User: What chemical problem does the archaeal RNA polymerase subunit Rpo4 pose for a minibinder of 72 residues?

The target sequence is: MVRKVKDYIDVSNPEALRLLEDIVTKYGLESQVINITLDYLRRYSKVKPEDAEALIKELTSKYGLARITAIQVVNIMPSTPEELQAIISVEKRPFKEEDLKEIVDLLNSHRAKLG

The starting binder is: GNSEDDINIDILLPQPGDPPSDMSDEELKKYASNLRDIFRKQLDPDEFDVSVELIKREGEPPALPIGLVRKN

Computed backbone of the complex, before any changes:
Amino acid sequence: MVRKVKDYIDVSNPEALRLLEDIVTKYGLESQVINITLDYLRRYSKVKPEDAEALIKELTSKYGLARITAIQVVNIMPSTPEELQAIISVEKRPFKEEDLKEIVDLLNSHRAKLG
Amino acid sequence: GNSEDDINIDILLPQPGDPPSDMSDEELKKYASNLRDIFRKQLDPDEFDVSVELIKREGEPPALPIGLVRKN
Repeated sequence: MVRKVKDYIDVSNPEALRLLEDIVTKYGLESQVINITLDYLRRYSKVKPEDAEALIKELTSKYGLARITAIQVVNIMPSTPEELQAIISVEKRPFKEEDLKEIVDLLNSHRAKLG
Repeated sequence: GNSEDDINIDILLPQPGDPPSDMSDEELKKYASNLRDIFRKQLDPDEFDVSVELIKREGEPPALPIGLVRKN
């Protein structure tokens, strides 16, 4: 029997951090591998989980990004249109330069909140 | 899922140069296996089905699906 992976829900790193920290705390999990995972998620949680979800919603609904691509954008928080383009190139379709700049500006407004 | 306590999530590994995203295929498989073994050791096996896998998709970063699903 091979379990299919398609039942998993893609989540942003801020949301994954929240969920995994809750389990680690609830069950007292201790391991170097768990700590490496949490450290990675903390490094790449540049917004609060609720802000990450709001960004993903806007990226998917307004700019038409696939959810997995929007998650990558929020996890990375690219600072330039060139960095953003590298992430969204997996969509294999063109995006307007003005949309790329708008997305970067949107991300920057949320990044400053953490600042 | 069937239980509100279920966790079935993908963690996307987007950054080259950072663990685990900087690892080779074999290192990532070992990382996923180690994490799976730790969850299985530290969570009650009578209460949880545990899965941790590595998925590499062409043109996308590796993903680490984690399933911690309570048994009925």

Advisor: The site combines an exposed strand edge with helices that carry aliphatic side chains and tyrosines among charged groups. A binder has to satisfy that backbone and cover the greasy surface, while repaying any polar group it cuts off from water. All structures and binding changes discussed here are computed predictions, not experimental observations.

User: What does changing the binder's proline 65 to arginine do?

Advisor: This mutant is predicted to bind far better and becomes the baseline, the design that further mutations build on. Position 65, in the binder's third strand, rests against target Tyr8 with either residue. Elsewhere, binder Asp5 gains a hydrogen bond to target Tyr27, while binder Asn34 and Leu68 lose their packing. The local contacts do not explain so large a gain, but replacing proline may let the strand adopt a better shape.

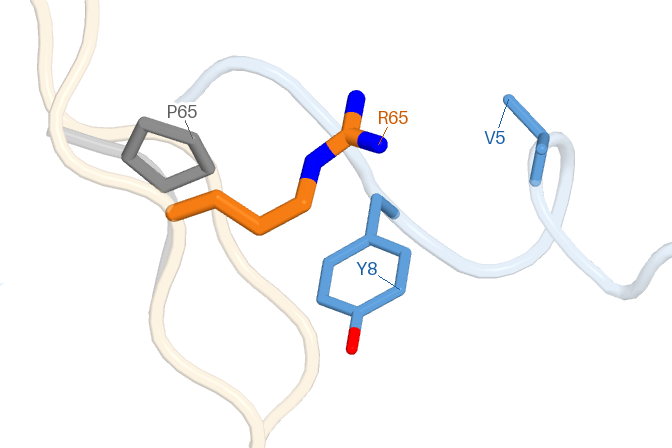
Proline 65 to arginine, with the old side chain gray, the new one orange, and target Val5 and Tyr8 blue. In every panel, a dashed line is a polar contact in that particular model; the text goes by what most predictions agree on, which may be fewer bonds.

User: What about proline 14 to aspartate?

Advisor: The mutation is predicted to be harmless but brings no gain, so it is not kept. This loop proline only grazes target Tyr40, and the aspartate finds no lasting partner.

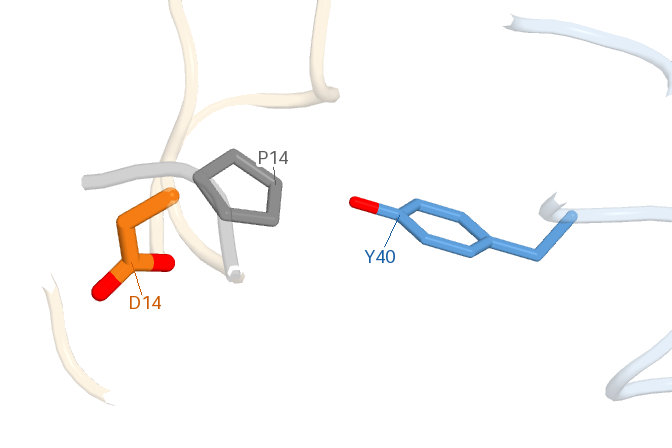
Proline 14 to aspartate beside target Tyr40.

User: And glutamine 42 to aspartate?

Advisor: It ranks lower, and the baseline stays. From the binder's helix, glutamine lies against target Leu29 and hydrogen bonds to the backbone of target Glu30. In this mutant the shorter aspartate only brushes that loop, and the lost contacts probably account for the drop.

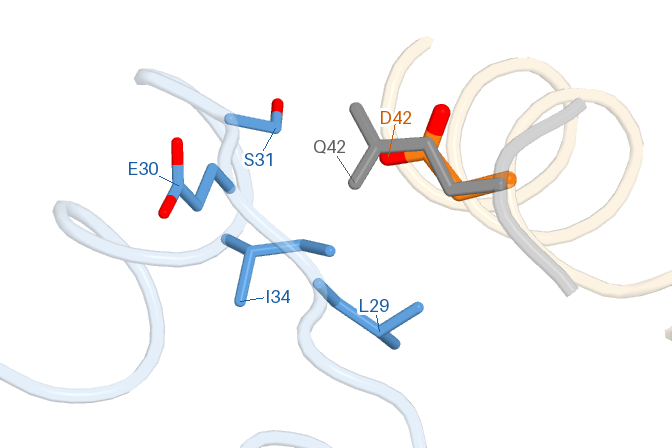
Glutamine 42 to aspartate near target Leu29, Glu30, Ser31 and Ile34.

User: Suppose aspartate 5 to tryptophan comes with tyrosine 31 to asparagine?

Advisor: The pair is predicted to be harmful and is set aside. Tryptophan still touches target Lys26, but gives up the loop aspartate's salt bridge to it and the hydrogen bond to target Tyr27. In the binder's helix, asparagine loses tyrosine's packing against target Val33 and its hydrogen bond to target Thr37. Either mutation could be responsible.

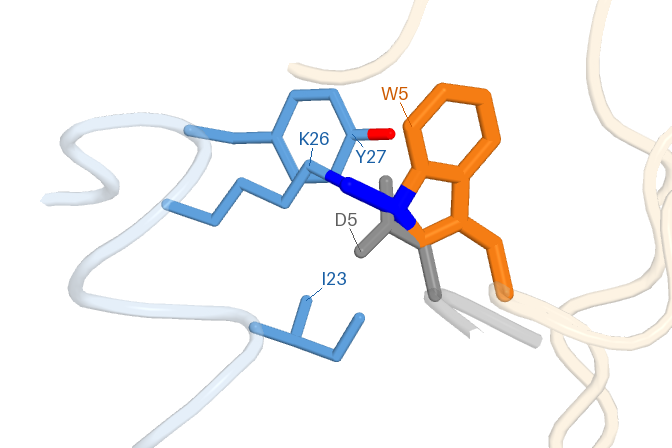
Aspartate 5 to tryptophan near target Ile23, Lys26 and Tyr27.

User: How do proline 20 to phenylalanine and isoleucine 38 to alanine fare together?

Advisor: This mutant is expected to be a stronger binder, and both mutations enter the baseline. The loop proline has no stable contact, whereas phenylalanine lies against target Tyr40, which binder Asp18 and Pro19 now also engage. Alanine, in the helix, keeps contact with target Ile34 but lets go of target Ser31. Better coverage of the tyrosine ring is a plausible cause, though neither mutation is tested alone.

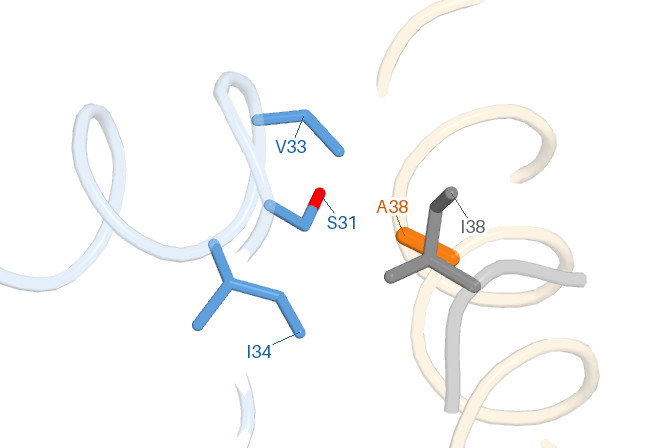
Isoleucine 38 to alanine near target Ser31, Val33 and Ile34.

User: What about asparagine 8 to tyrosine with tyrosine 31 to methionine?

Advisor: The mutant ranks about level with the baseline, which stands. In the binder's first strand, the new tyrosine keeps the backbone hydrogen bond to target Ile9 and the contact with target Tyr8, and also reaches target Lys6. Methionine loses the hold on target Val33 and Thr37. The two effects may cancel, or both may be small.

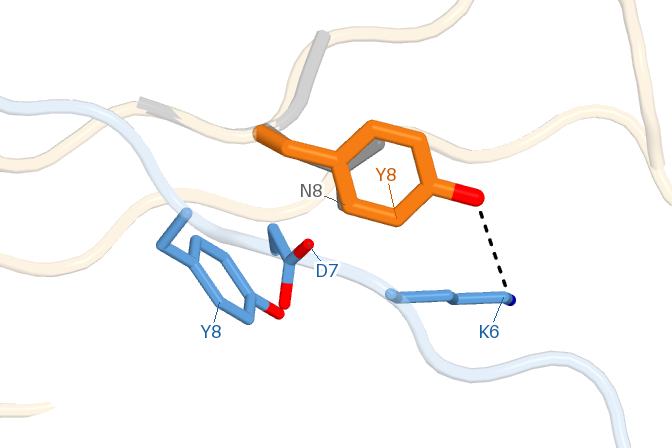
Asparagine 8 to tyrosine near target Lys6, Asp7 and Tyr8.

User: What does glutamate 60 to tyrosine do?

Advisor: It is predicted to bind worse, so glutamate stays. This loop residue already touches target Ile68, and tyrosine adds target Val90 and Thr69, hydrogen bonding to the latter. However, binder Asp18 loses its hydrogen bond to target Tyr40, and binder Pro16 and Pro19 lose their packing. Those distant losses may outweigh the local gains.

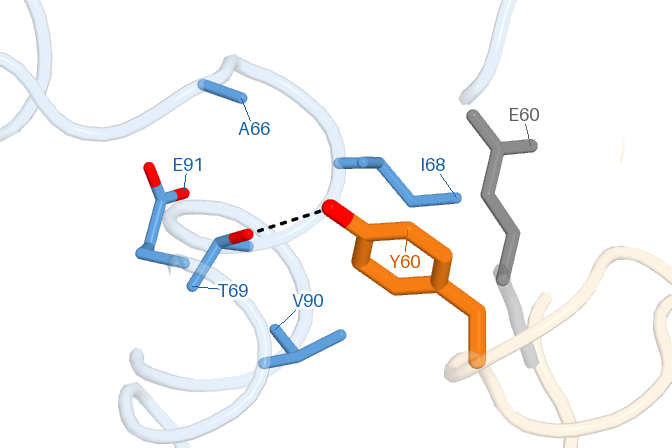
Glutamate 60 to tyrosine near target Ile68, Thr69 and Val90.

User: And proline 14 to aspartate, aspartate 18 to serine and glutamate 60 to tyrosine all at once?

Advisor: Together they are predicted to be helpful, and all three loop mutations join the baseline. Binder Asp14 now hydrogen bonds to target Asn75, and binder Gln15 bonds to that residue's backbone. Serine stays against target Tyr40 and Tyr44, without aspartate's hydrogen bond to the former, while tyrosine touches target Ile68 and Val90.

Singly, on the baselines they were made in, the mutation at 14 is neutral and the one at 60 harmful. Perhaps removing the charge at 18 lets the loop accommodate a new one at 14, but no mutant isolates that effect.

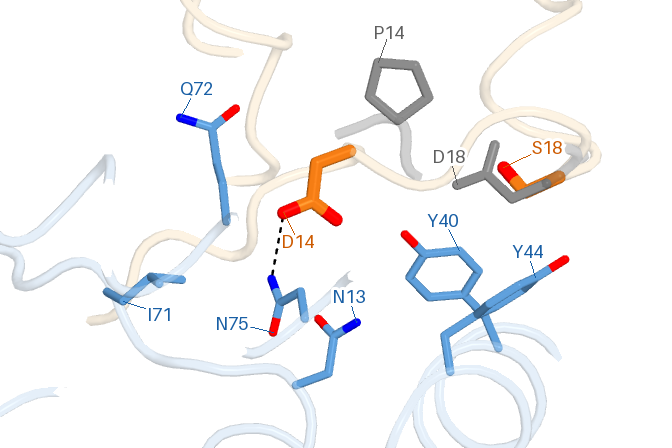
Aspartate 18 to serine and proline 14 to aspartate near target Tyr40, Tyr44 and Asn75.

User: How does glutamine 15 to lysine compare?

Advisor: A weaker binder is expected, and the mutation is dropped. Lysine still lies against target Tyr40 and Tyr44, but loses the hydrogen bond to the backbone of target Asn75 and brings a positive charge near target Lys46. A neutral amide seems to suit this loop position better.

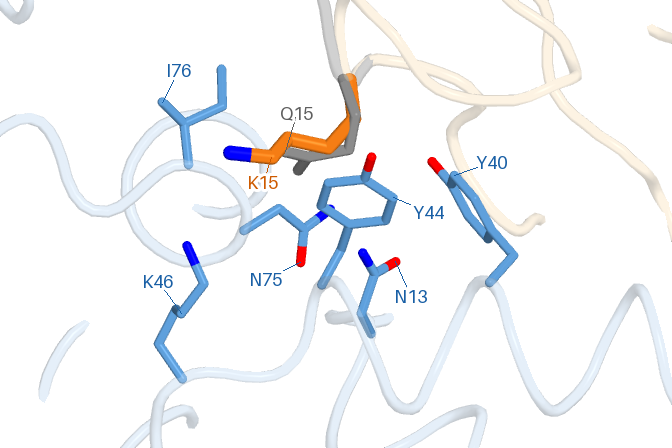
Glutamine 15 to lysine near target Tyr40, Tyr44, Lys46 and Asn75.

User: And asparagine 8 to leucine?

Advisor: Predicted binding is essentially unchanged, so asparagine remains. Leucine keeps the backbone bond to target Ile9 and the contact with target Tyr8, and adds target Lys6. Strand pairing uses the main chain, which may explain the tolerance for different side chains here.

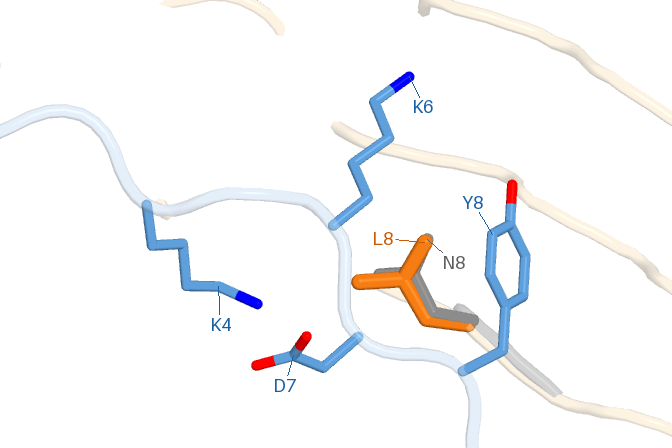
Asparagine 8 to leucine near target Lys6 and Tyr8.

User: What happens with leucine 35 to tyrosine?

Advisor: This one ranks lower and is not kept. Both residues reach from the binder's helix to target Val33 and Ile34, and tyrosine also meets target Thr37. Binder Ile7 loses target Leu20 as contacts shift along the first strand. The larger ring may disturb the fit, though the contacts give no clear cause.

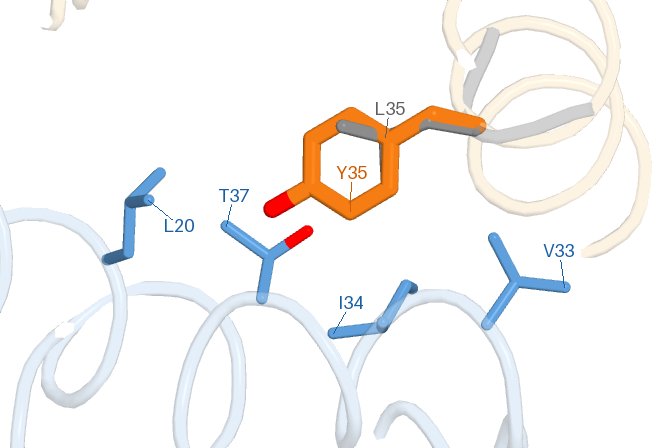
Leucine 35 to tyrosine near target Leu20, Val33, Ile34 and Thr37.

User: What about isoleucine 9 to phenylalanine plus alanine 38 to aspartate?

Advisor: The double mutant is predicted to bind worse, leaving the baseline as it is. Phenylalanine keeps the strand's contacts with target Val11 and Ala16 and reaches target Leu19, but binder Ile7 loses target Leu19 and Leu20. Aspartate trades packing against target Ile34 for a hydrogen bond to target Ser31. Crowding by the ring or a charge beside a nonpolar patch could each be costly.

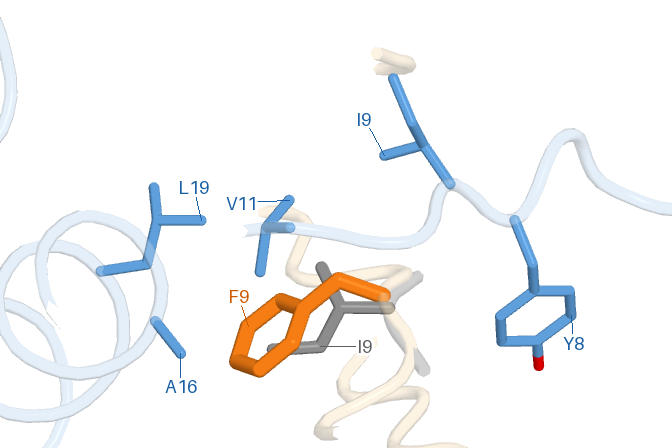
Isoleucine 9 to phenylalanine near target Val11, Ala16 and Leu19.

User: And aspartate 14 to phenylalanine with tyrosine 31 to phenylalanine?

Advisor: That combination is predicted to be harmful, so neither is adopted. Position 14 exchanges its hydrogen bond to target Asn75 for contact with target Ile76. The ring at 31 stays on target Val33 and Ile36 but, lacking a hydroxyl, cannot bond to target Val33 or Thr37. Since methionine at 31 is tolerated in another pair, position 14 is the likelier cause, though that is unproven.

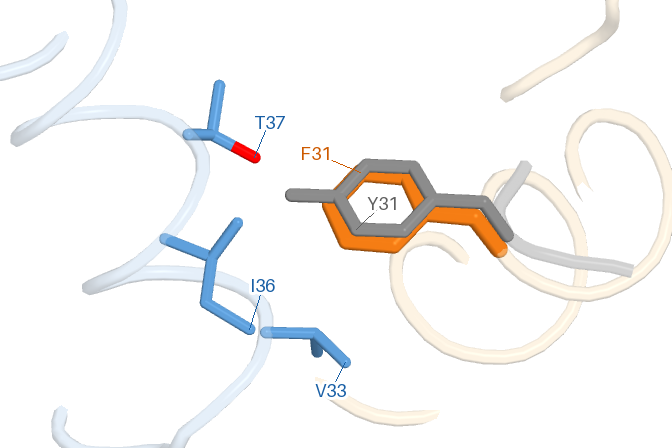
Tyrosine 31 to phenylalanine near target Val33, Ile36 and Thr37.

User: What does serine 51 to tyrosine do?

Advisor: It ranks about the same, and serine stays. From the binder's second strand, serine hydrogen bonds to target Tyr8, which the new ring only skims. That bond appears to contribute little.

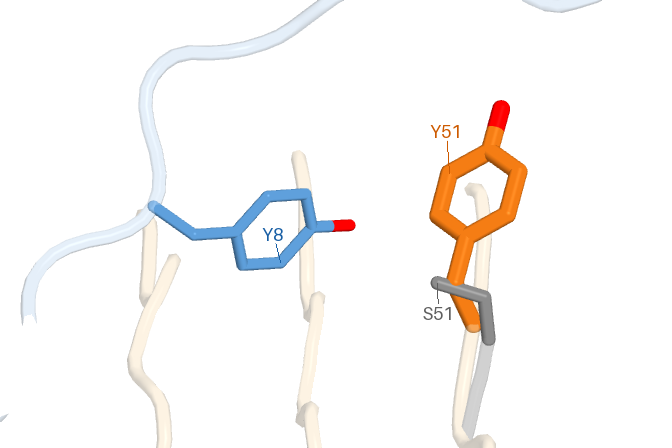
Serine 51 to tyrosine beside target Tyr8.

User: How about leucine 13 to tyrosine with glutamine 15 to histidine?

Advisor: This mutant is expected to be a weaker binder and is passed over. Loop position 13 touches target Tyr40 either way. Histidine keeps target Tyr44, meets target Ile76 and hydrogen bonds to target Lys46, but leaves target Tyr40 and the backbone of target Asn75. Lysine loses that same backbone bond, which suggests it matters, although the mutation at 13 may contribute.

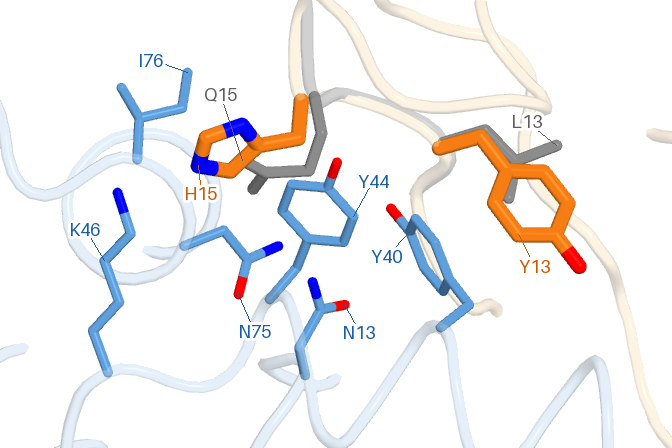
Glutamine 15 to histidine and leucine 13 to tyrosine near target Tyr40, Tyr44, Lys46 and Asn75.

User: What about aspartate 5 to tyrosine and arginine 57 to tyrosine?

Advisor: The pair ranks lower, and the baseline holds. Each loop position gives up a salt bridge. Position 5 leaves target Lys26 and Tyr27 for target Arg3, while position 57 swaps its charge pairing with target Asp10 for a hydrogen bond and touches target Ile68. The rings apparently do not repay the lost attraction, but their separate costs are unknown.

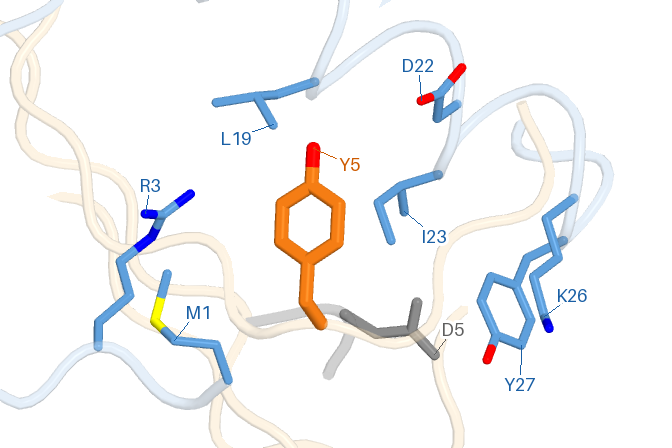
Aspartate 5 to tyrosine near target Arg3, Lys26 and Tyr27.

User: And aspartate 5 to tyrosine, glutamine 15 to arginine and serine 18 to threonine?

Advisor: This mutant is predicted to bind far worse, and none of it carries forward. Tyrosine has no lasting contact, arginine sits near the like charge of target Lys46, and both arginine and threonine keep target Tyr44 but lose target Tyr40. Binder positions 14 and 15 also lose their hydrogen bonds to target Asn75. Loosening separate parts of the interface at once may explain the size of the drop.

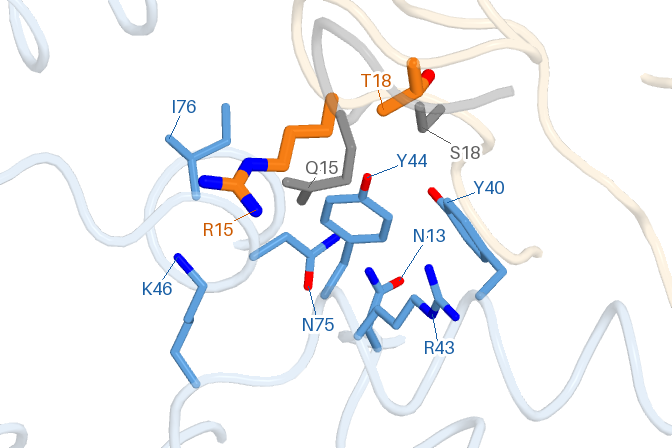
Glutamine 15 to arginine and serine 18 to threonine near target Tyr40, Tyr44, Lys46 and Asn75.

User: What comes of isoleucine 7 to phenylalanine with aspartate 14 to isoleucine?

Advisor: The two are predicted to be harmful together and are not retained. Phenylalanine covers target Leu19, Leu20 and Ile23, just as the strand's isoleucine does. The new isoleucine at 14 touches target Ile76 and bonds through its backbone to target Tyr40, but neither it nor binder Gln15 bonds to target Asn75. That loss is again a plausible cause, though the bulkier ring cannot be excluded.

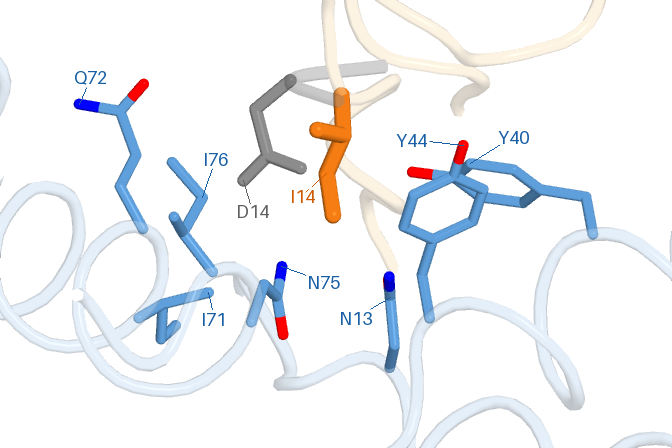
Aspartate 14 to isoleucine near target Tyr40, Asn75 and Ile76.

User: What about glutamine 42 to aspartate with glycine 67 to serine?

Advisor: The pair is predicted to be harmless, with no gain to change the baseline. Here aspartate holds target Leu29 and the backbone of target Glu30 and adds hydrogen bonding to target Ser31. Serine, in the third strand, settles against target Tyr8. Staying attached to the target's loop may be why aspartate is tolerated now, whether that comes from the serine or the different baseline.

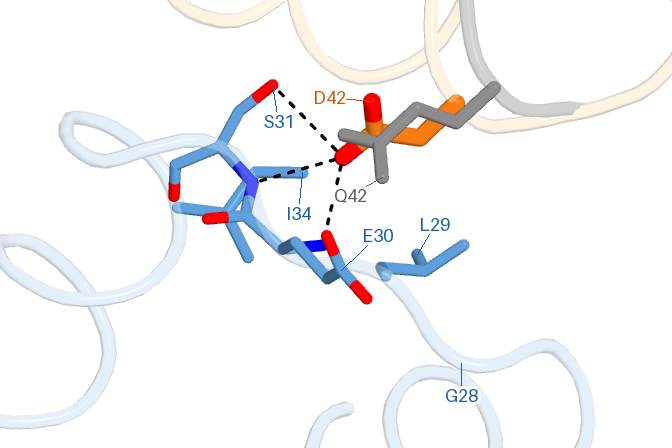
Glutamine 42 to aspartate near target Leu29, Glu30 and Ser31.

User: Which design ranks highest overall?

Advisor: It is the baseline carrying proline 14 to aspartate, aspartate 18 to serine, proline 20 to phenylalanine, isoleucine 38 to alanine, glutamate 60 to tyrosine and proline 65 to arginine. It is predicted to bind far better than the start, and its interface is modelled with confidence.

Its sequence is: GNSEDDINIDILLDQPGSPFSDMSDEELKKYASNLRDAFRKQLDPDEFDVSVELIKREGYPPALRIGLVRKN

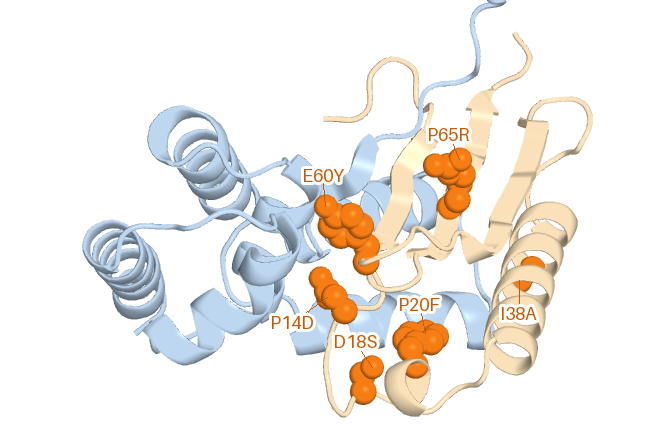
The whole final complex, with the target pale blue, the binder pale orange and side chains that differ from the start as orange spheres.

User: So what does this target want from a binder?

Advisor: The predictions favor a strand whose backbone at binder positions 8 and 10 pairs with target Ile9 and Val11. Around it, binder Ile7, Ile9, Ile11, Leu12, Leu35, Ala38 and Phe39 cover nonpolar surface. Arginine is strongly preferred to proline at 65, while the side chains at 8 and 51 have some freedom.

They also favor well-placed polar groups: binder Asp5 by target Lys26, binder Arg57 by target Asp10, binder Asp14 and Gln15 by target Asn75, and a side chain at 42 that reaches the backbone of target Glu30. Binder Leu13, Ser18 and Phe20 gather around target Tyr40. Much of this rests on combined mutations, and binder Tyr60 is favored only in combination.

The predictions argue against positive charge at 15 and tyrosine at 35. Less certainly, they also argue against aromatic rings at 5, 7, 9 or 57, and against large nonpolar replacements for the aspartate at 14.